The target was an acylphosphatase from Actinomycetota: MSAVVRVHVLVSGHVQGVGYRWFVRGLADAAGLAGSARNLPDGRVEVELEGPADDVRAVVAALEGPRAPGAVTGVTREERPVQGGRGFTTG

The starting binder was an antibody Fv, numbered sequentially along each chain: VH: EVQLVESGAEVKKPGSSVKVSCKASGGTSDNYVLSWVRQAPGQGLEWMGGILFEFGSGNYAQKFQGRVTITADRSTSTVYMELSGLRSEDTAVYYCARSDGNLMIGEIDLWGRGTLVTVSS VL: QSVLTQPPSASGTPGQRVTISCSGSSSNIGLSDVYWYQQLPGTAPKLLIYRDDERPSGVPDRFSGSKSGTSASLAISGLRSEDEADYYCATIDDSLDAGVFGGGTKLTVL

Modelled complex:
């Protein structure tokens, strides 16, 4: 059982208006992760993921993987304090 | 070579539920979106929601939130749409529609023939 | 009412060019690709134009799409009687987080 982590991810590229937030929710729900995905005014998608470190790492990798819709040009990540929430939301 | 085969027409009473199936015939990958689009008599097309088939993750139009559930059975390559609390205005043809990739409504290249659901009062 | 506005009808005579407009907003057409669907009487819709201006295999080149700002247009040149159909624009609306169709345009060939 991996330690629980929370990461903040910023996804750059042609990632709004392509179903990207729905894709991220699908990944997170399949992995049982908590968090959120929301469109930012600057065109990026902000993703928060919380759960076992190995599962979070796998989902973060998939954010720019071949199944991702649109065209990802960059992913940055930063660790955040665990919040203990459940479920995944989009905004 | 893929075809979408929808279940047959249904006549329902107000207040009941309907569950329409859509089976992919022929070999397909799991990496697609299947949407449900309805069309009331003499009216336009209306997107109800869809499902990321591989993950079973649904997304629904706000109008139908709480009344519609879309589920997938990967073992039979079948997607189901269940609509509850039926009213006469739910009388429509219900199309299943598939996009390869991850678009909700764009690049739909495969449509079912449509399932007529009649809600008689 | 759809967030995508199309004229309810359009008409032309054989051989002419007709255009069908689709007006949206910055949350849909201004952000997302536009798709066009043709629906012949009594049939399921068929993809006609994708990604604003591209045609699937099998769609004649007399069908073309364009987009400018928050509006899109479908043009049909060399109009034929078999083009008599309903035409729908479609896109993803970011603020609704949903697919949306325009209200549809009934094209009559006189």
């Amino acid at each position: 059982m991996s330690a629980v982590v929370r990461v903040h991810v910023l996804v750059s590229g042609h990632v709004q208006g392509v179903g990207y937030r729905w894709f991220v929710r699908g990944l997170a729900d399949a992995a049982g992760l908590a968090g959120s995905a929301r469109n930012l005014p600057d065109g990026r998608v902000e993703v928060e993921l919380e759960g076992p470190a190995d599962d979070v790492r796998a989902v973060v990798a998939a954010l720019e993987g071949p199944r991702a819709p649109g065209a990802v040009t960059g992913v940055t990540r930063e660790e955040r304090p665990v919040q203990g929430g459940r479920g995944f939301t989009t905004g | 070579e893929v075809q979408l085969v929808e279940s047959g027409a249904e006549v329902k009473k107000p207040g009941s539920s309907v569950k329409v199936s859509c089976k992919a015939s022929g070999g397909t990958s799991d990496n697609y979106v299947l949407s449900w689009v309805r069309q009331a008599p003499g009216q336009g097309l209306e997107w109800m929601g869809g499902i990321l088939f591989e993950f079973g993750s649904g997304n629904y139009a706000q109008k139908f939130q709480g009344r519609v559930t879309i589920t997938a059975d990967r073992s039979t390559s079948t997607v189901y749409m269940e609509l509850s609390g039926l009213r006469s205005e739910d009388t429509a043809v219900y199309y299943c529609a598939r996009s390869d990739g991850n678009l909700m409504i764009g690049e739909i290249d495969l449509w079912g023939r449509g399932t007529l659901v009649t809600v008689s009062s | 009412q759809s967030v995508l506005t199309q004229p309810p009808s359009a008409s032309g005579t054989p051989g002419q060019r007709v255009t069908i407009s689709c007006s949206g907003s910055s949350s849909n057409i201004g952000l997302s690709d536009v798709y066009w669907y043709q629906q012949l009487p009594g049939t399921a819709p068929k993809l006609l134009i994708y990604r604003d201006d591209e045609r699937p295999s099998g769609v004649p080149d007399r069908f073309s799409g364009s987009k400018s700002g928050t509006s899109a247009s479908l043009a049909i040149s060399g109009l034929r009687s078999e083009d008599e159909a309903d035409y729908y624009c479609a896109t993803i609306d970011d603020s609704l987080d949903a697919g949306v169709f325009g209200g549809g345009t009934k094209l009559t060939v006189l």

Every structure and every effect on binding described here was computed, and none was measured.

We began with light D94W, which was predicted to destabilize the complex severely. The aspartate, in CDR-L3, had formed a salt bridge with target R21 and a hydrogen bond with target N39. With tryptophan there, the binder could not be placed reliably. A bulky, uncharged ring was presumably a poor partner for that polar patch.

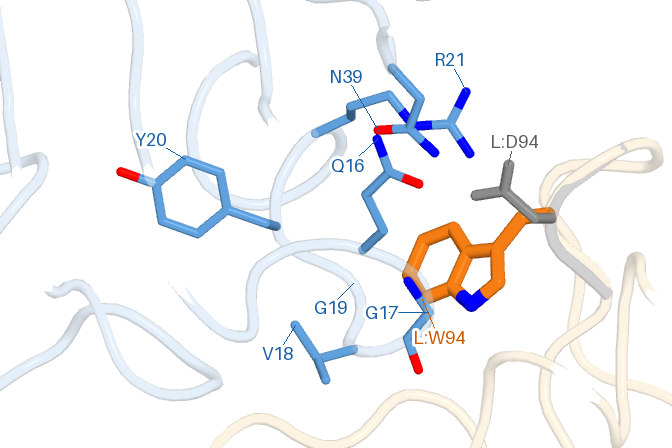
Light D94W is laid onto the earlier pose near target R21 and N39, with the old side chain gray, the new one orange and target residues blue. In every panel, a dashed line is a polar contact in that particular model; the text follows the consensus of the predictions, so the two can differ.

In round two, predicted binding after heavy N59F was weaker. This CDR-H2 position lay against target W22 before and after. Light D97 gained contacts with target W22 and T90, but heavy V33 and L52 came off W22, and heavy S57 lost its backbone hydrogen bond to it. The larger ring may have disturbed the fit around the tryptophan.

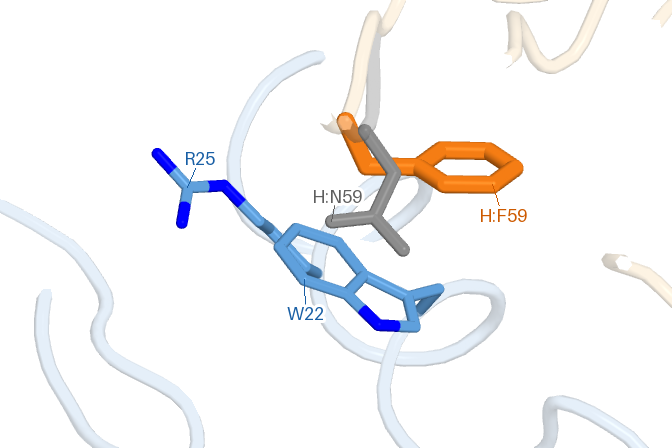
Heavy N59F is shown with target W22 and R25.

With heavy S57Y, the binder's modelled hold on the target loosened. The tyrosine, also in CDR-H2, touched target W22, R25 and G26 and hydrogen-bonded to R25. However, the backbone bond to W22 disappeared, and heavy F55 left target F23. The new contacts apparently did not repay those losses.

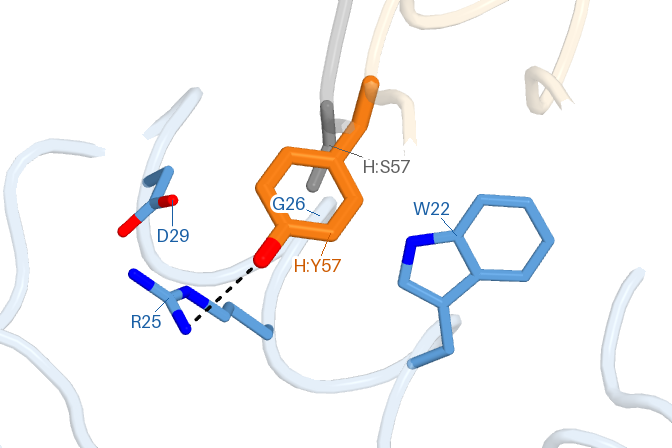
Heavy S57Y is shown with target W22, R25, G26 and D29.

Round four, heavy S57R, was predicted to destabilize the complex. Arginine reached target D29 and formed a salt bridge, but again the backbone bond to target W22 went missing. Quite different large side chains had now paid the same price, which suggested that this bond mattered.

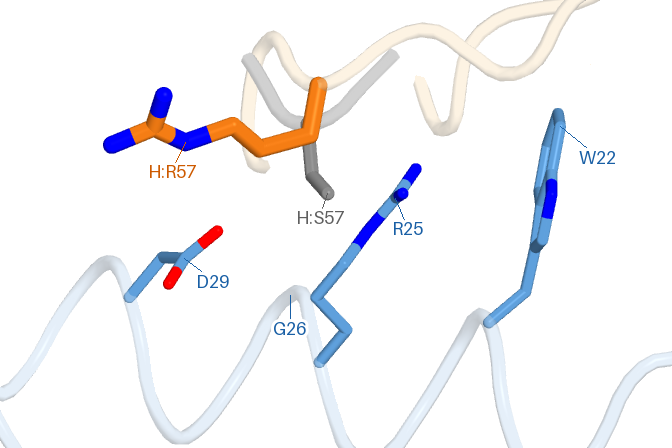
Heavy S57R appears beside target W22, R25, G26 and D29.

Round five paired heavy E54Y with light D94Y, and computed binding was much weaker. The CDR-H2 glutamate had made a salt bridge with target R67, as the aspartate had with target R21. No trustworthy arrangement of the complex emerged. Depriving both arginines of these acidic partners was a likely cause, though the blame could not be divided between the substitutions.

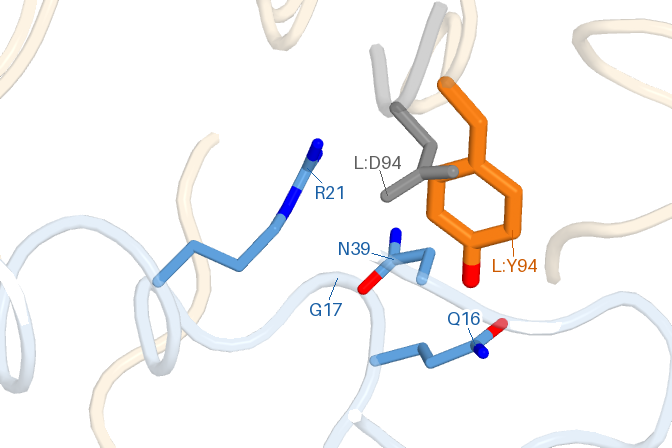
Light D94Y is shown with target Q16, G17, R21 and N39.

With heavy N59Y in round six, the predicted hold loosened sharply. Tyrosine kept the asparagine's contact with target W22 and added target R25, while light D97 gained a hydrogen bond to target T90. As with phenylalanine, heavy S57 lost its backbone bond to W22, so aromatic rings seemed to fit badly here. The contacts did not explain why tyrosine cost more.

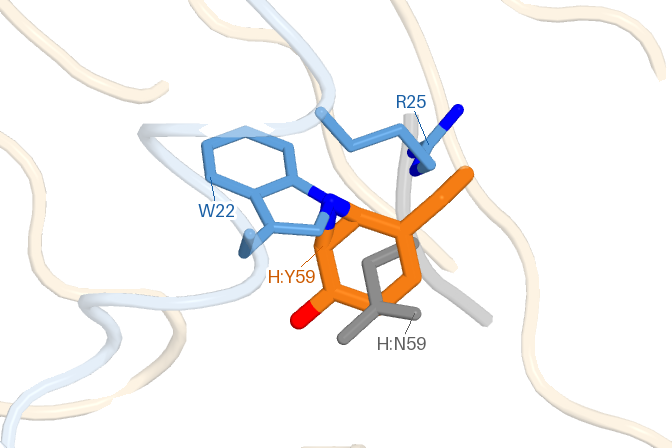
Heavy N59Y appears beside target W22 and R25.

Next came heavy G50N with light D97Q, which together destabilized the modelled complex. The CDR-H2 glycine had only grazed target W22, and asparagine found no lasting contact. In CDR-L3, glutamine traded the salt bridge with target R21 for packing on W22 and a hydrogen bond to target T90. Heavy S57 and light I92 gained contacts, but heavy V33 and L52 left W22, and heavy F55 left target F23. Either substitution could have been responsible.

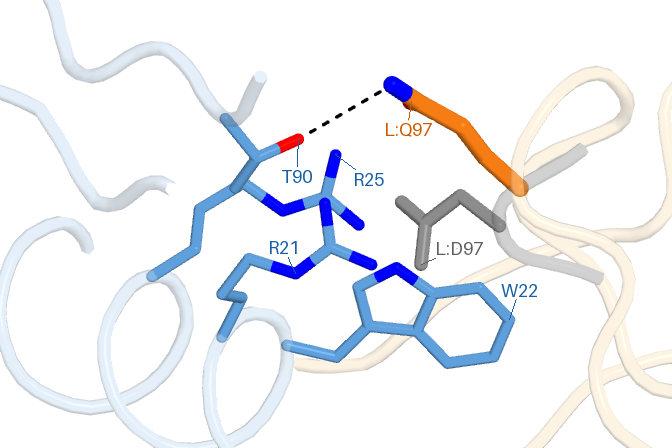
Light D97Q is shown with target R21, W22, R25 and T90.

In round eight, predicted binding after light A98V was stronger. Neither alanine nor valine at this CDR-L3 position touched the target consistently, but next door, light D97 now packed against its salt-bridge partner, target R21. The branched side chain may have steadied the loop. This variant replaced the starting design as the current lead.

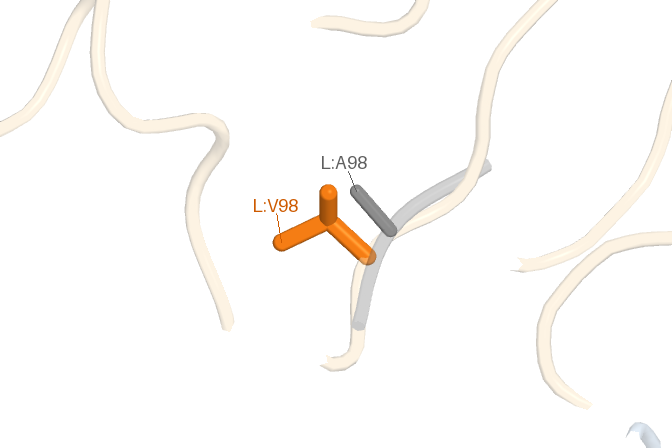
Light A98V is shown, with no target residue close enough to draw.

With heavy D109A added, the computed hold tightened. This CDR-H3 position also made no steady contact in either form, so the effect was probably indirect. Heavy L103 gained packing on target F23, heavy M104 on target P69, and light D97 on target G19. In exchange, heavy N102 lost its hydrogen bond to the backbone of target R67, and light I92 left target V18. The current lead now carried both substitutions.

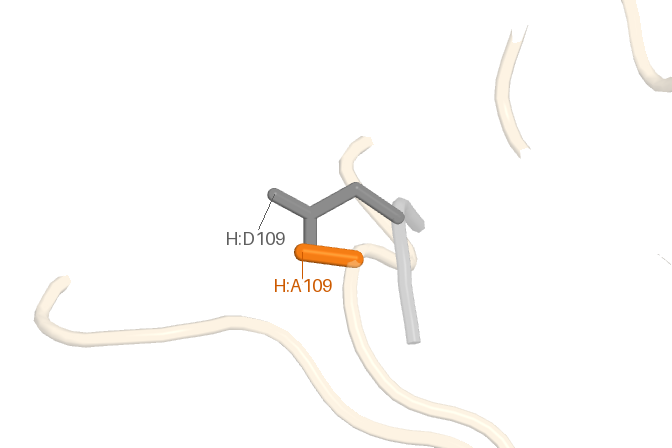
Heavy D109A is shown, with no target residue in drawing range.

Round ten, heavy D30T, was predicted to leave the complex essentially unchanged. Neither side chain at this CDR-H1 position engaged the target, so the charge seemed to matter little. The current lead kept its aspartate.

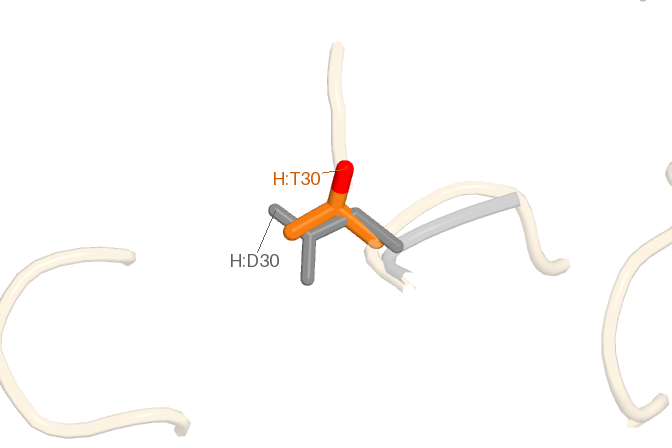
Heavy D30T appears without target residues, none being near enough.

Predicted binding after light P56L was about the same. Proline in this part of CDR-L2 had no persistent contact with the target, and leucine offered none either. The substitution was not carried forward.

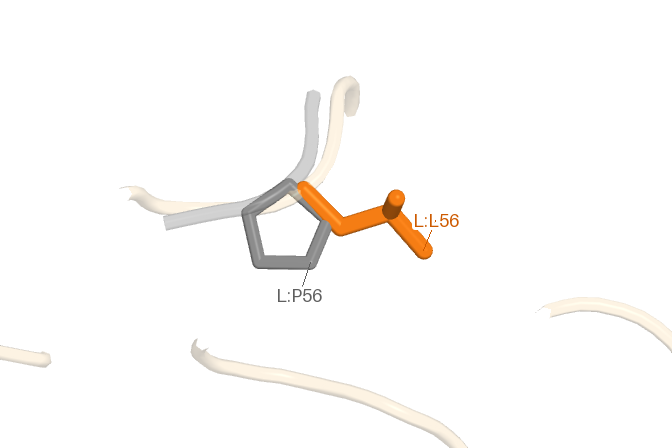
Light P56L is shown, with the target too distant to draw.

With heavy G50T and heavy I105E in round twelve, the modelled hold loosened greatly. The glycine had skimmed target W22, and the CDR-H3 isoleucine had rested against it. The variant had no dependable pose, so there were no new contacts to read. Crowding from threonine or a charge beside the aromatic ring could each have hurt.

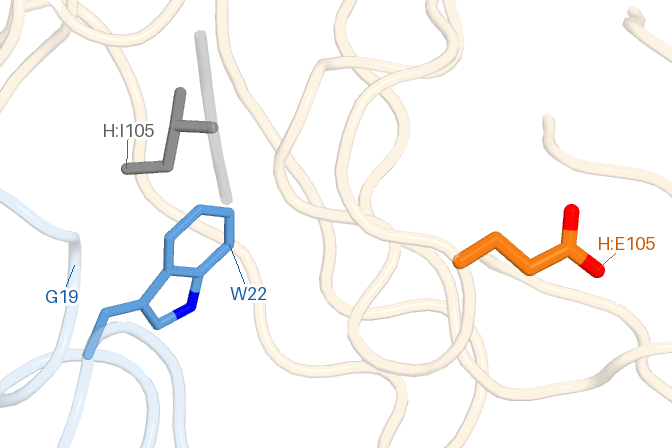
Heavy I105E is laid onto the earlier pose beside target G19 and W22.

Round thirteen combined heavy G58A and heavy N59D, and the pair was predicted to destabilize the complex. Alanine preserved the glycine's backbone hydrogen bond to target R25. Aspartate stayed against target W22 and turned a hydrogen bond with R25 into a salt bridge. Elsewhere, light I92 regained target V18, while light D97 lost a hydrogen bond to the backbone of target R21. Those contacts did not clearly account for the decline.

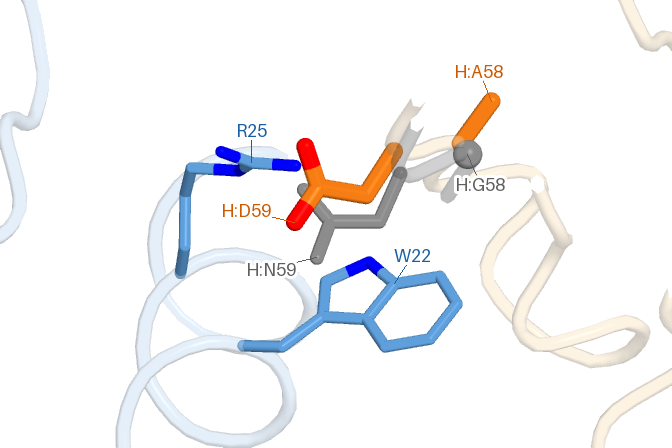
Heavy G58A and N59D are shown with target W22 and R25.

In round fourteen, computed binding after light S32D was much weaker. The CDR-L1 serine had sat against target G17, whereas aspartate lost touch and the whole binder shifted. Heavy W47 and L52 found new packing, but heavy S57 lost its hydrogen bonding to target W22, and heavy L103 left target F23. A carboxylate may have been poorly tolerated so close to the backbone of the target's loop.

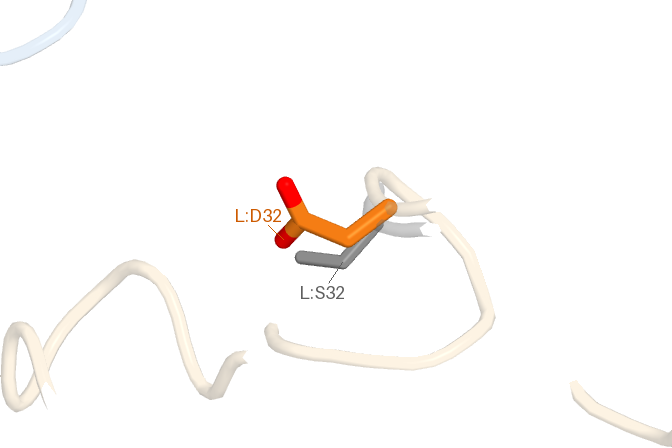
Light S32D is shown with the old binder laid onto the new pose and no target residue near enough to draw.

With heavy G50V, the predicted hold loosened markedly. Valine packed against target W22, which glycine had only brushed. Yet heavy F55 came away from target R67, and light D97 lost both its packing on target R21 and its hydrogen bond to that residue's backbone. Here the glycine was changed on its own, and the result suggested that filling this space pushed other contacts apart.

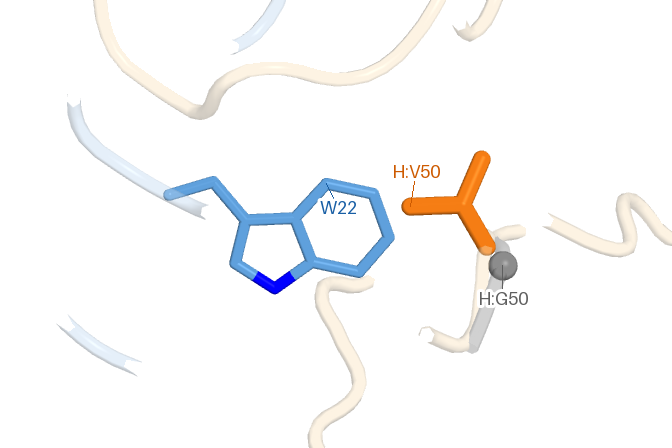
Heavy G50V appears beside target W22.

Round sixteen combined heavy G58P and heavy M104P, and the pair was predicted to stabilize the complex. The CDR-H2 proline kept the backbone hydrogen bond to target R25. The CDR-H3 proline lay against target G19 and W22, where methionine had touched target P69. Heavy N31 and E54 gained packing on target R67, and heavy N102 recovered its bond to that backbone. Meanwhile, heavy L103 left target F23, heavy I105 left W22, and light D33 lost a hydrogen bond to target H14. Proline may have stiffened the loops in a useful shape, though neither substitution was tested alone. Both joined the current lead.

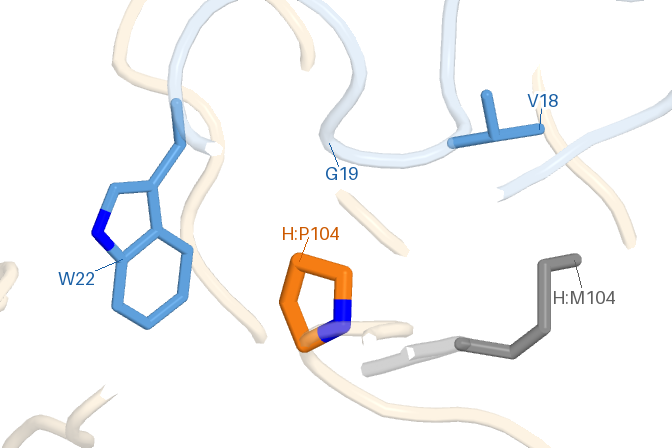
Heavy M104P is shown near target V18, G19 and W22, with the old binder laid onto the new pose.

In round seventeen, predicted binding after heavy S57N was about the same. Asparagine added hydrogen bonds to target W22, R25 and D29 and touched target G26. Unlike tyrosine and arginine, it kept the backbone bond to W22, which may be why it was tolerated. The extra polar bonds perhaps only replaced bonds to water, and the current lead kept its serine.

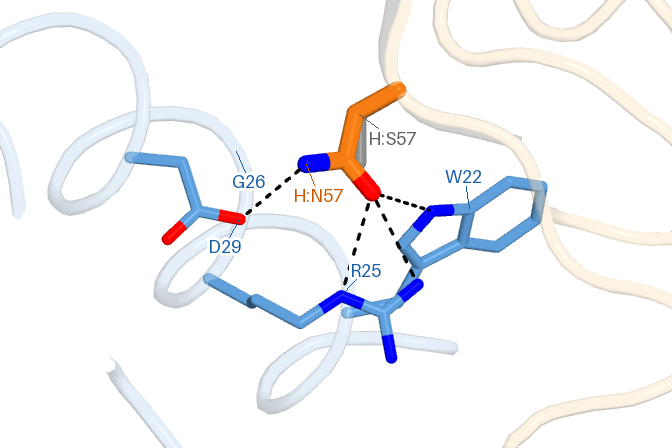
Heavy S57N is shown with target W22, R25, G26 and D29.

So the best design came from round sixteen, carrying light A98V and heavy G58P, M104P and D109A. Its interface was modelled with confidence, and it was predicted to bind far better than the starting design: VH: EVQLVESGAEVKKPGSSVKVSCKASGGTSDNYVLSWVRQAPGQGLEWMGGILFEFGSPNYAQKFQGRVTITADRSTSTVYMELSGLRSEDTAVYYCARSDGNLPIGEIALWGRGTLVTVSS VL: QSVLTQPPSASGTPGQRVTISCSGSSSNIGLSDVYWYQQLPGTAPKLLIYRDDERPSGVPDRFSGSKSGTSASLAISGLRSEDEADYYCATIDDSLDVGVFGGGTKLTVL

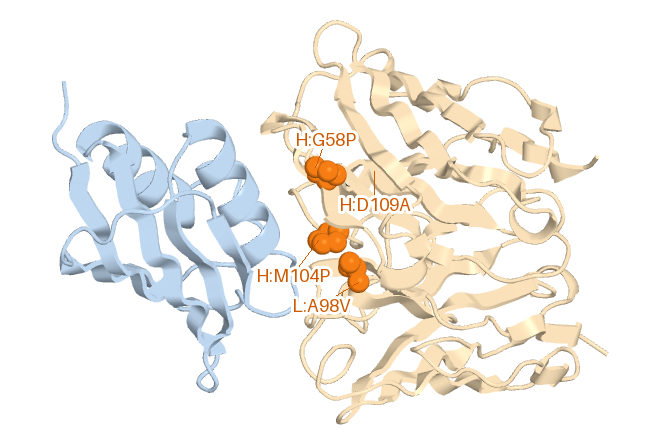
The whole final complex is shown with the target pale blue, the binder pale orange and the substituted side chains as orange spheres.

What, then, did this target want from a binder? The predictions favored acidic side chains facing its arginines: light D94 and D97 at target R21, and heavy E54 at target R67, though only D94 was changed alone. They favored a close fit around target W22, supplied by nonpolar heavy V33, L52 and P104 and the modestly sized heavy N59. The aromatic heavy F55 covered target F23, G26 and L27, while heavy positions 57 and 58 made backbone hydrogen bonds to the same helix, with serine or asparagine suiting 57. Along the target's loop from Q16 to V18, the best design kept hydrophobic light L31, light I92 and heavy L103, together with a small, neutral light S32.

The predictions went against aromatic rings at light 94 or heavy 59, large side chains at heavy 57, a negative charge at light 32, and added bulk at heavy 50. New salt bridges to target R25 or D29 brought no gain in the variants that made them. What the predictions rewarded was small nonpolar side chains away from direct contact and a pair of loop prolines, with the salt bridges to target R21 and R67 left in place.